# Substitutions in an antibody Fv modelled against a Macrococcus DUF1801 domain-containing protein

Target, a DUF1801 domain-containing protein from Macrococcus: MNQETVYMDEFVSKLCDDKRTQFQQLYQLFKETSGYEGVLWGPSMVGFGEYHYEIDEKFEGDAPLVAFAIKKNKISLYLAPDNDERDVLLKSLGKHTVGKTCVYINQIEDIDTEVLKALIKSTMQYLKKKYQKT

Starting Fv, numbered sequentially along each chain: VH: QVQLQQSGAELVKPGASVKLSCTPSGFTGTNPKIQWVKQRPEQGLEWIGRIALRDGRTKYDPKFQGKATITADTSSNTAYLQLSSLTSEDTAVYYCASPHEQIKFSGALPYWGQGTTVTVSS VL: DIEMTQSPSSLGVSVGEKVTMSCKSSQNPPNFLNYDQTYAWYQQKPGQSPKLLIYWASTRLSGVPDRFTGTGSGTDFTLTISSVKAEDLAVYYCQQRYGVRLTFGAGTKLELK

Predicted structure:
Amino acid sequence: MNQETVYMDEFVSKLCDDKRTQFQQLYQLFKETSGYEGVLWGPSMVGFGEYHYEIDEKFEGDAPLVAFAIKKNKISLYLAPDNDERDVLLKSLGKHTVGKTCVYINQIEDIDTEVLKALIKSTMQYLKKKYQKT
Amino acid sequence: QVQLQQSGAELVKPGASVKLSCTPSGFTGTNPKIQWVKQRPEQGLEWIGRIALRDGRTKYDPKFQGKATITADTSSNTAYLQLSSLTSEDTAVYYCASPHEQIKFSGALPYWGQGTTVTVSS
Amino acid sequence: DIEMTQSPSSLGVSVGEKVTMSCKSSQNPPNFLNYDQTYAWYQQKPGQSPKLLIYWASTRLSGVPDRFTGTGSGTDFTLTISSVKAEDLAVYYCQQRYGVRLTFGAGTKLELK
């Protein structure tokens, strides 16, 4: 058993068949587009890449560059909400709703995956520029 | 197999300093965060601080600022805890511990070293 | 300044008994990007390092028996052992993460009556 993937493998083994298919498609799309392996950032949240943030002297932490979570009735996409390009690209994504921090879709089949790839790339470029100065 | 190997027991005099080491093996992470935890005899666990090995970024509990200095040597993949101006209150077991790369945000520590006992003579 | 209040400090039990212990934090962790799963539970036996049982408040680490259940959210958390075995006699610690900082509870010692 691969120690690097043991938590992910266990998580995937507990998914029901229809959710596992959606997971595998999203995982591959995010992995190929971002260039990172996915890791768990919460009970259902898979994140790709990492950046460090500092809110103030007492609160700092790490966050994924992009992420998704397969929920009971929807899929949450974590695509930085303060990225101006996001709202433009979302107009072409397909069926979705927007919450405070996430973009929500019902299933992959409802969206244009080429637009999702563009959203992932845009989000990563935005966050790298904002937090990972070169 | 993931392990955290800690340096051996220390018997030291009041006023001295001591430097403890923690060497991870079997980890495959991008920026492991090594935590240091103090446990006085028959007492609970106290978080001292942590270091992110790749960038050297540290954070301390305010109680340990001035007492503890956490450093790392990236070439040897080793974290260090230096304790200064030792008193009897510093007699404790000191653990290093680490999260798993795949369970980020939890703060949970599945990996613990065996502990290093520091005894300040009295 | 984060304080973790863990209760009871000790608890006498018989084998087969159901046990509940609680942990309360003085501060609700910030919900940065909705990552609000910051609690863990540990078991420590004499002379041993702590052993992780529960992470993300309610997720059992692989290999931990299903008689151990973590529940709670916000600042109030519990650990339940549905039917205590002799091997469960230990001190139990809760832990909260607040950003990069960790805070442990004072512990609950579980011992035989």

All structures and binding outcomes here were computed, with no affinity measurements behind them.

## Step 1: heavy E101P

Heavy E101P was expected to leave binding as it was. The glutamate had only grazed target V39, and proline made no lasting contact. The pose shifted, with heavy Q102 losing its hydrogen bonds to target Y7 and L40, but new packing elsewhere may have compensated. The starting design was retained.

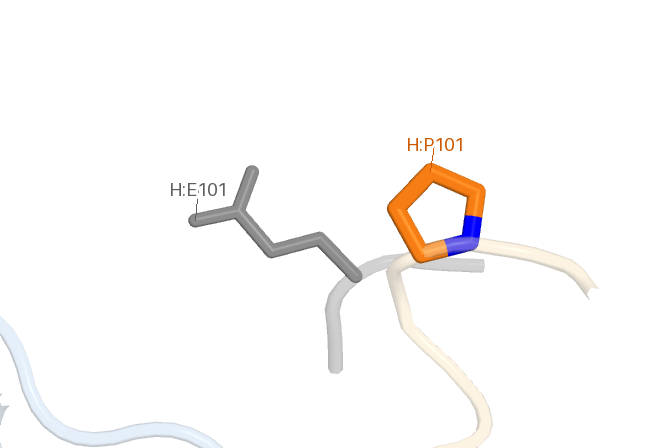
Heavy E101P, with no target residue near enough to draw; close-ups show old side chains in gray, new ones in orange and target residues in blue. In every panel, a dashed line is a polar contact in that particular model; the description keeps to bonds found in a majority of the models.

## Step 2: heavy R57Y, heavy F105N and light N34G

For heavy R57Y, heavy F105N and light N34G, predicted affinity improved over the starting design. In CDR-H2, Y57 exchanged packing on target H52 for a hydrogen bond to target E60. In CDR-H3, N105 still packed on target W41, and its amide bonded to the backbone of target D62. Light G34 gave up a hydrogen bond to target T101. The new polar contacts may have outweighed the losses, although no substitution was isolated. All three were carried forward.

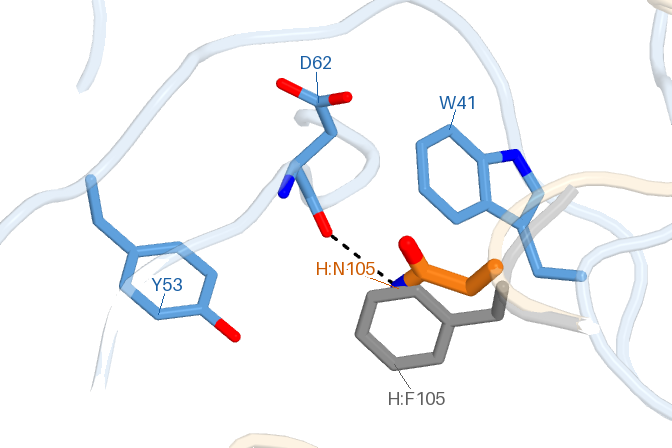
Heavy F105N with target W41, Y53 and D62.

## Step 3: heavy E101Y, K104L and N105R

The model indicated that heavy E101Y, K104L and N105R weakened the interface. Y101 gained contacts with target E4 and V39, but L104 lost the lysine's packing on target V39 and W41, its backbone hydrogen bond to L40 and its salt bridge to E50. R105 no longer bonded to target D62. A looser hold on the target's V39–W41 strand was a plausible cause, and the set was discarded.

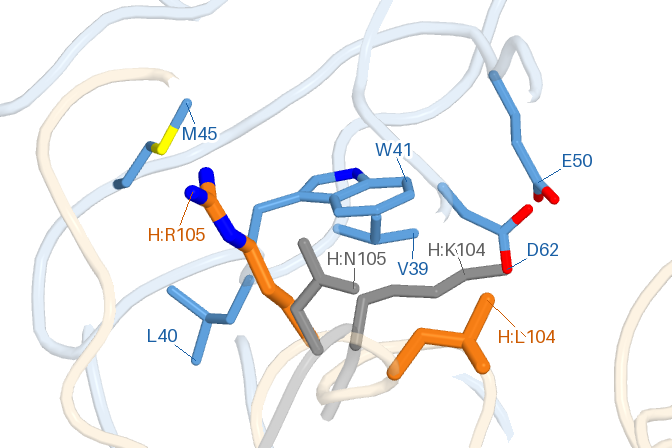
Heavy K104L and N105R with target V39, L40, W41, M45, E50 and D62.

## Step 4: heavy E101K, light Q27Y and light L33F

With heavy E101K, light Q27Y and light L33F, the modelled binder ended up binding about as well as before. K101 removed a negative charge near target E50 and formed a salt bridge with target E4. In CDR-L1, F33 extended the leucine's packing from target M45 and P64 to A63 and Y78, while position 27 stayed out of contact. These apparent gains did not explain the flat outcome, and none of the substitutions was kept.

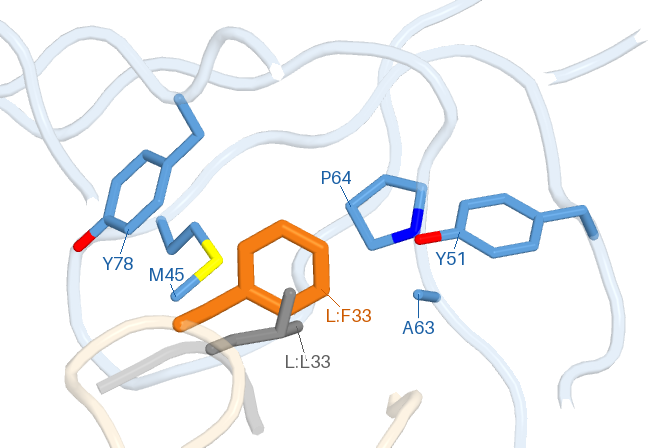
Light L33F with target M45, Y51, A63, P64 and Y78.

## Step 5: heavy K104R and light Y55F

Heavy K104R and light Y55F seemed to leave predicted affinity where it was. Arginine preserved the salt bridge to target E50 and the packing on W41, though not the contacts with V39 and L40. Framework F55 packed on target Y7 as tyrosine had, suggesting that the hydroxyl was dispensable. Neither was adopted.

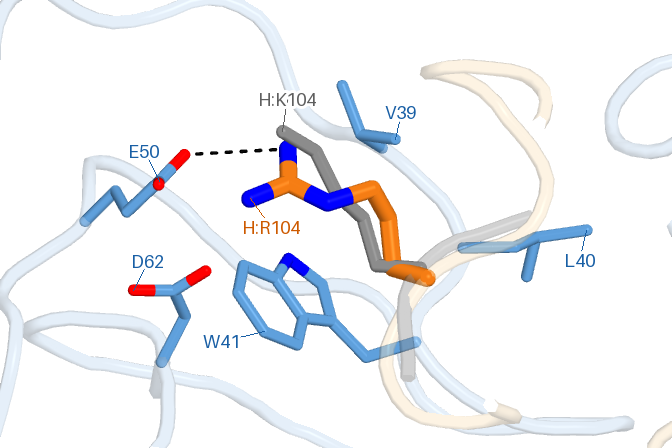
Heavy K104R with target V39, L40, W41, E50 and D62.

## Step 6: heavy T28N and light V100Y

Given heavy T28N and light V100Y, the binder was predicted to bind the target better. In CDR-H1, N28 packed on target E4 in place of the threonine's hydrogen bond. In CDR-L3, valine had packed only on target E60, whereas Y100 lay against H52, E60, G61 and D62 and hydrogen-bonded to H52 and D62. A broad ring with a polar tip appeared well suited to this polar patch. Both were carried forward.

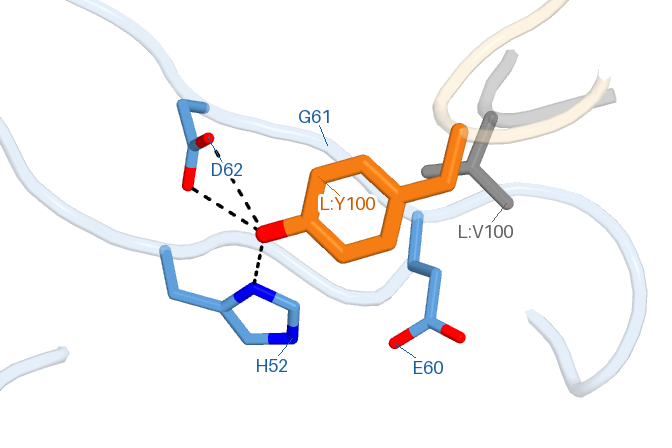
Light V100Y with target H52, E60, G61 and D62.

## Step 7: heavy K104P and light G99N

Heavy K104P and light G99N were expected to improve binding. P104 kept the packing on target V39 and W41 but lost the E50 salt bridge and the backbone hydrogen bond to L40. Because the substituted arginine had also held W41 and the leucine had not, that packing may have mattered more than charge. In CDR-L3, N99 packed on target E60, which glycine had scarcely reached, and bonded to the backbone of target K58. Both were kept, with their separate contributions unresolved.

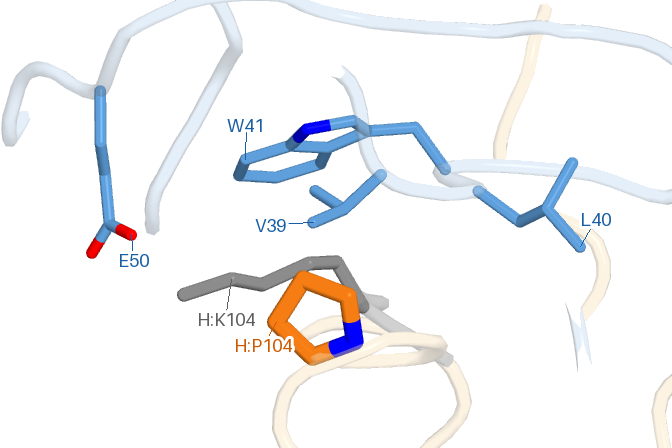
Heavy K104P with target V39, L40, W41 and E50.

## Step 8: light L61N

For light L61N, computed affinity rose above that of the best design so far. This CDR-L2 position switched from packing on target Y7 to hydrogen-bonding with it. Heavy P110 now packed on that tyrosine while heavy Q102 ceased to, and heavy Y111 gained a hydrogen bond to target Q3. The benefit could have come from the amide itself or from this local rearrangement. The substitution was carried forward.

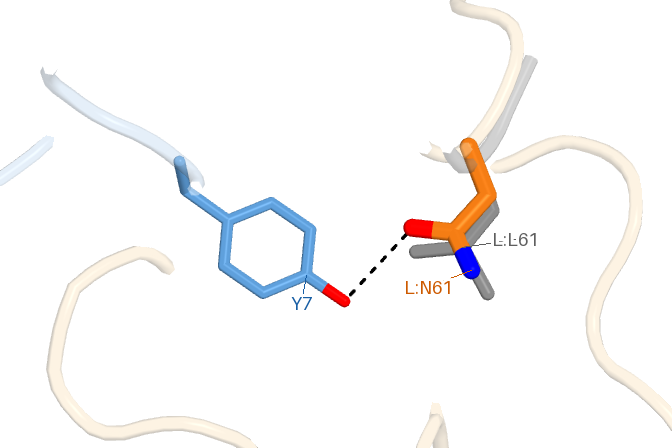
Light L61N with target Y7.

## Step 9: heavy N28T

The model indicated that heavy N28T left the interface about as strong. In this background, both small polar residues packed on target E4 and hydrogen-bonded to it. The reversion therefore suggested that light V100Y had supplied most of the gain in step 6. N28 was retained.

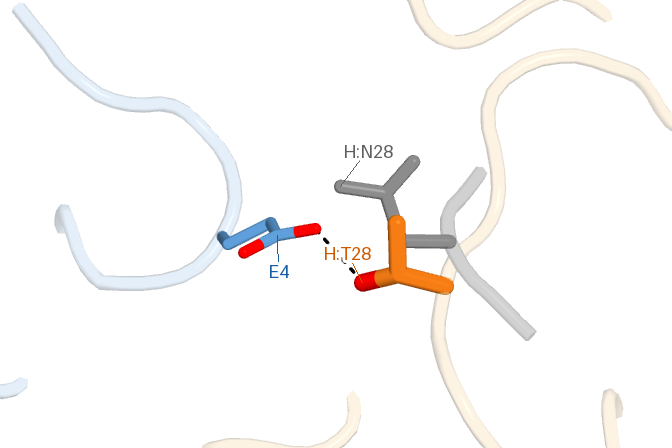
Heavy N28T with target E4.

## Step 10: heavy Y111G

With heavy Y111G, the modelled binder ended up binding worse. Glycine removed this CDR-H3 residue's hydrogen bond to target Q3 and offered no contact in return. The lost bond was a likely cause, although glycine may also have made the loop more flexible. Y111 was retained.

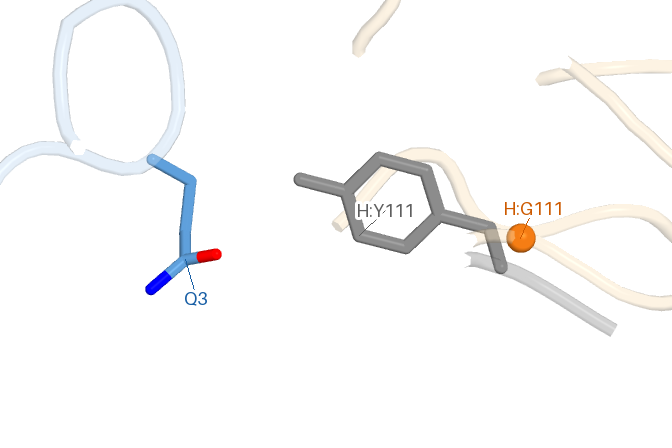
Heavy Y111G with target Q3.

## Step 11: heavy H100G, light W56H and light Y98H

Heavy H100G, light W56H and light Y98H seemed to leave predicted affinity far lower. Heavy G100 lost the histidine's contacts with target Q3, E4 and Y7. In CDR-L2, H56 still reached target G42 and P43 but no longer L40 or W41. In CDR-L3, H98 lost the hydrogen bond to the backbone of target K58 and the packing on F59. Smaller side chains thus stripped contacts from three sites at once, so no single one could be blamed. The set was discarded.

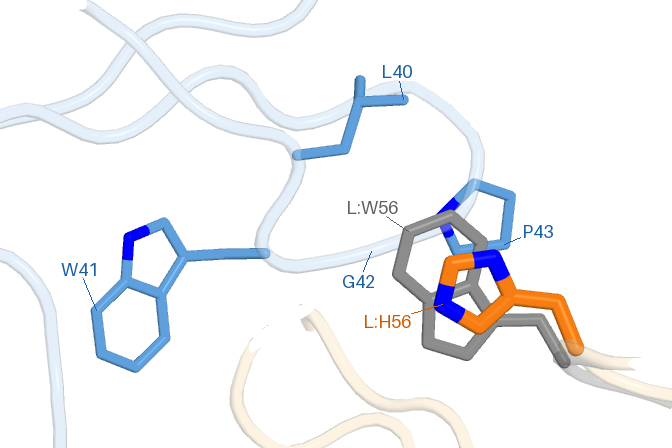
Light W56H with target L40, W41, G42 and P43.

## Step 12: heavy R54G

Given heavy R54G, the binder was predicted to bind essentially no differently. Neither residue at this CDR-H2 position made a persistent target contact, which probably explained the tolerance. The substitution was not adopted.

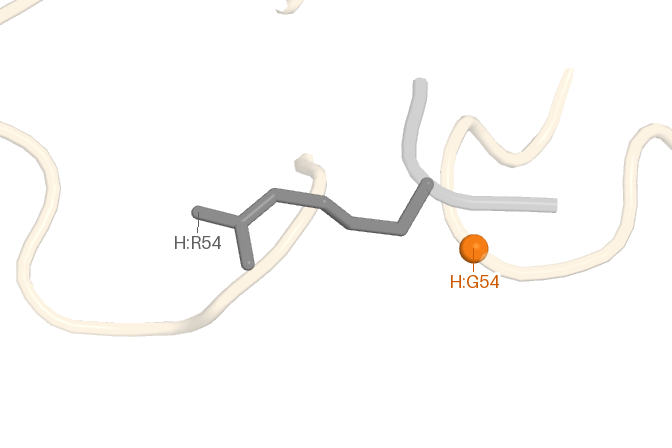
Heavy R54G, with no target residue near enough to draw.

## Step 13: heavy N105D

Heavy N105D was expected to leave binding much as it was. The similarly shaped aspartate packed on target W41 just as asparagine had. Neither its charge nor the contacts gained elsewhere made an evident difference, and N105 was retained.

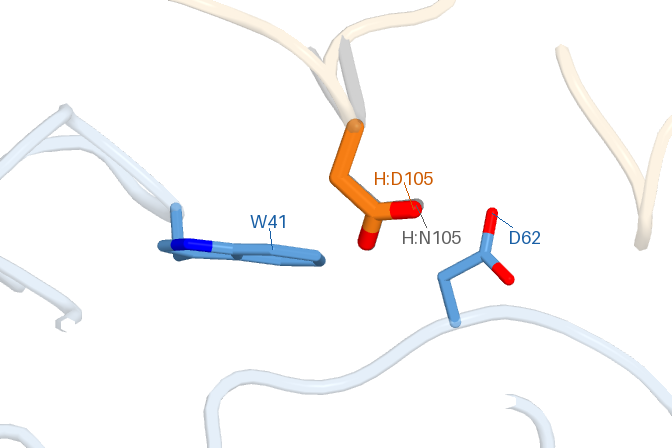
Heavy N105D with target W41 and D62.

## Step 14: heavy P110D and light N61H

For heavy P110D and light N61H, predicted affinity declined from the best design so far. Both new residues packed on target Y7 and hydrogen-bonded to it, but heavy Y111 lost its bond to target Q3, and light S62 its bond to target E10. Extra contact with Y7 may have come at the expense of these neighbouring bonds. Both substitutions were discarded.

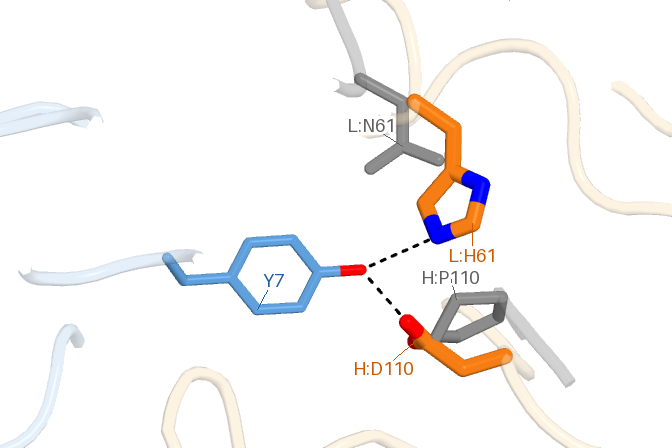
Light N61H and heavy P110D with target Y7.

## Step 15: heavy I103R and light F32Y

The model indicated that heavy I103R and light F32Y greatly weakened the interface. Isoleucine had packed on target Y7 and L40, which arginine only brushed. Light Y32 left the phenylalanine's site among target Y51, Y53, I55 and A63 and rested on F59 instead. Heavy N28 and H100 also lost contacts with target E4 and Q3, respectively. Added charge or polarity probably suited these largely nonpolar sites poorly, although the two effects were not separated. Neither was kept.

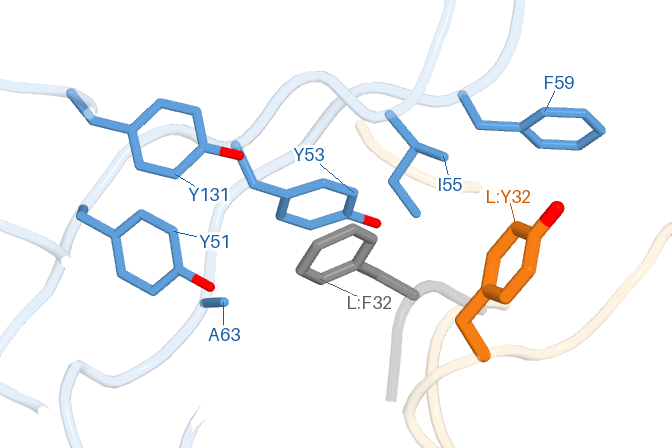
Light F32Y with target Y51, Y53, I55, F59, A63 and Y131.

## Final design and target preferences

The best design overall emerged from step 8, carrying heavy T28N, R57Y, K104P and F105N and light N34G, L61N, G99N and V100Y. It was predicted, with a confidently modelled interface, to bind far better than the starting design.

Final sequence: VH: QVQLQQSGAELVKPGASVKLSCTPSGFNGTNPKIQWVKQRPEQGLEWIGRIALRDGYTKYDPKFQGKATITADTSSNTAYLQLSSLTSEDTAVYYCASPHEQIPNSGALPYWGQGTTVTVSS VL: DIEMTQSPSSLGVSVGEKVTMSCKSSQNPPNFLGYDQTYAWYQQKPGQSPKLLIYWASTRNSGVPDRFTGTGSGTDFTLTISSVKAEDLAVYYCQQRYNYRLTFGAGTKLELK

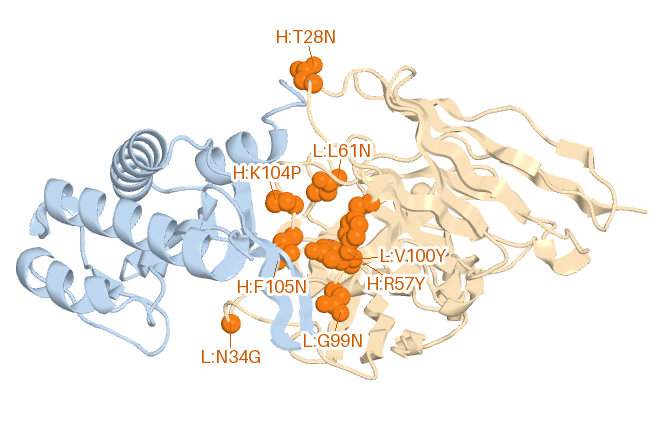
The final complex, with the target in pale blue, the binder in pale orange and side chains that differ from the start as orange spheres.

Around target Q3–E10, the predictions favored hydrogen-bonding side chains: heavy H100 and Y111 for Q3, asparagine or threonine at heavy 28 for E4, light N61 for Y7 and light S62 for E10. Heavy Q102, never varied, bonded to the backbone of target V6–M8 and L40. Along target V39–P43, they favored nonpolar packing from heavy I103 and P104 and the large ring of light W56. Light F32 supplied a nonpolar ring for target Y51, Y53, I55 and A63. At target H52 and K58–D62, the preferred partners combined packing with hydrogen bonding, as light Y98, N99 and especially Y100 did.

The predictions argued against removing heavy Y111 and, from grouped substitutions only, against shrinking the other aromatic contacts, adding polarity at heavy 103 and light 32, losing heavy 104's packing on target W41, or crowding target Y7. A salt bridge from heavy 104 to target E50 appeared dispensable, and added contacts alone did not guarantee better predicted binding.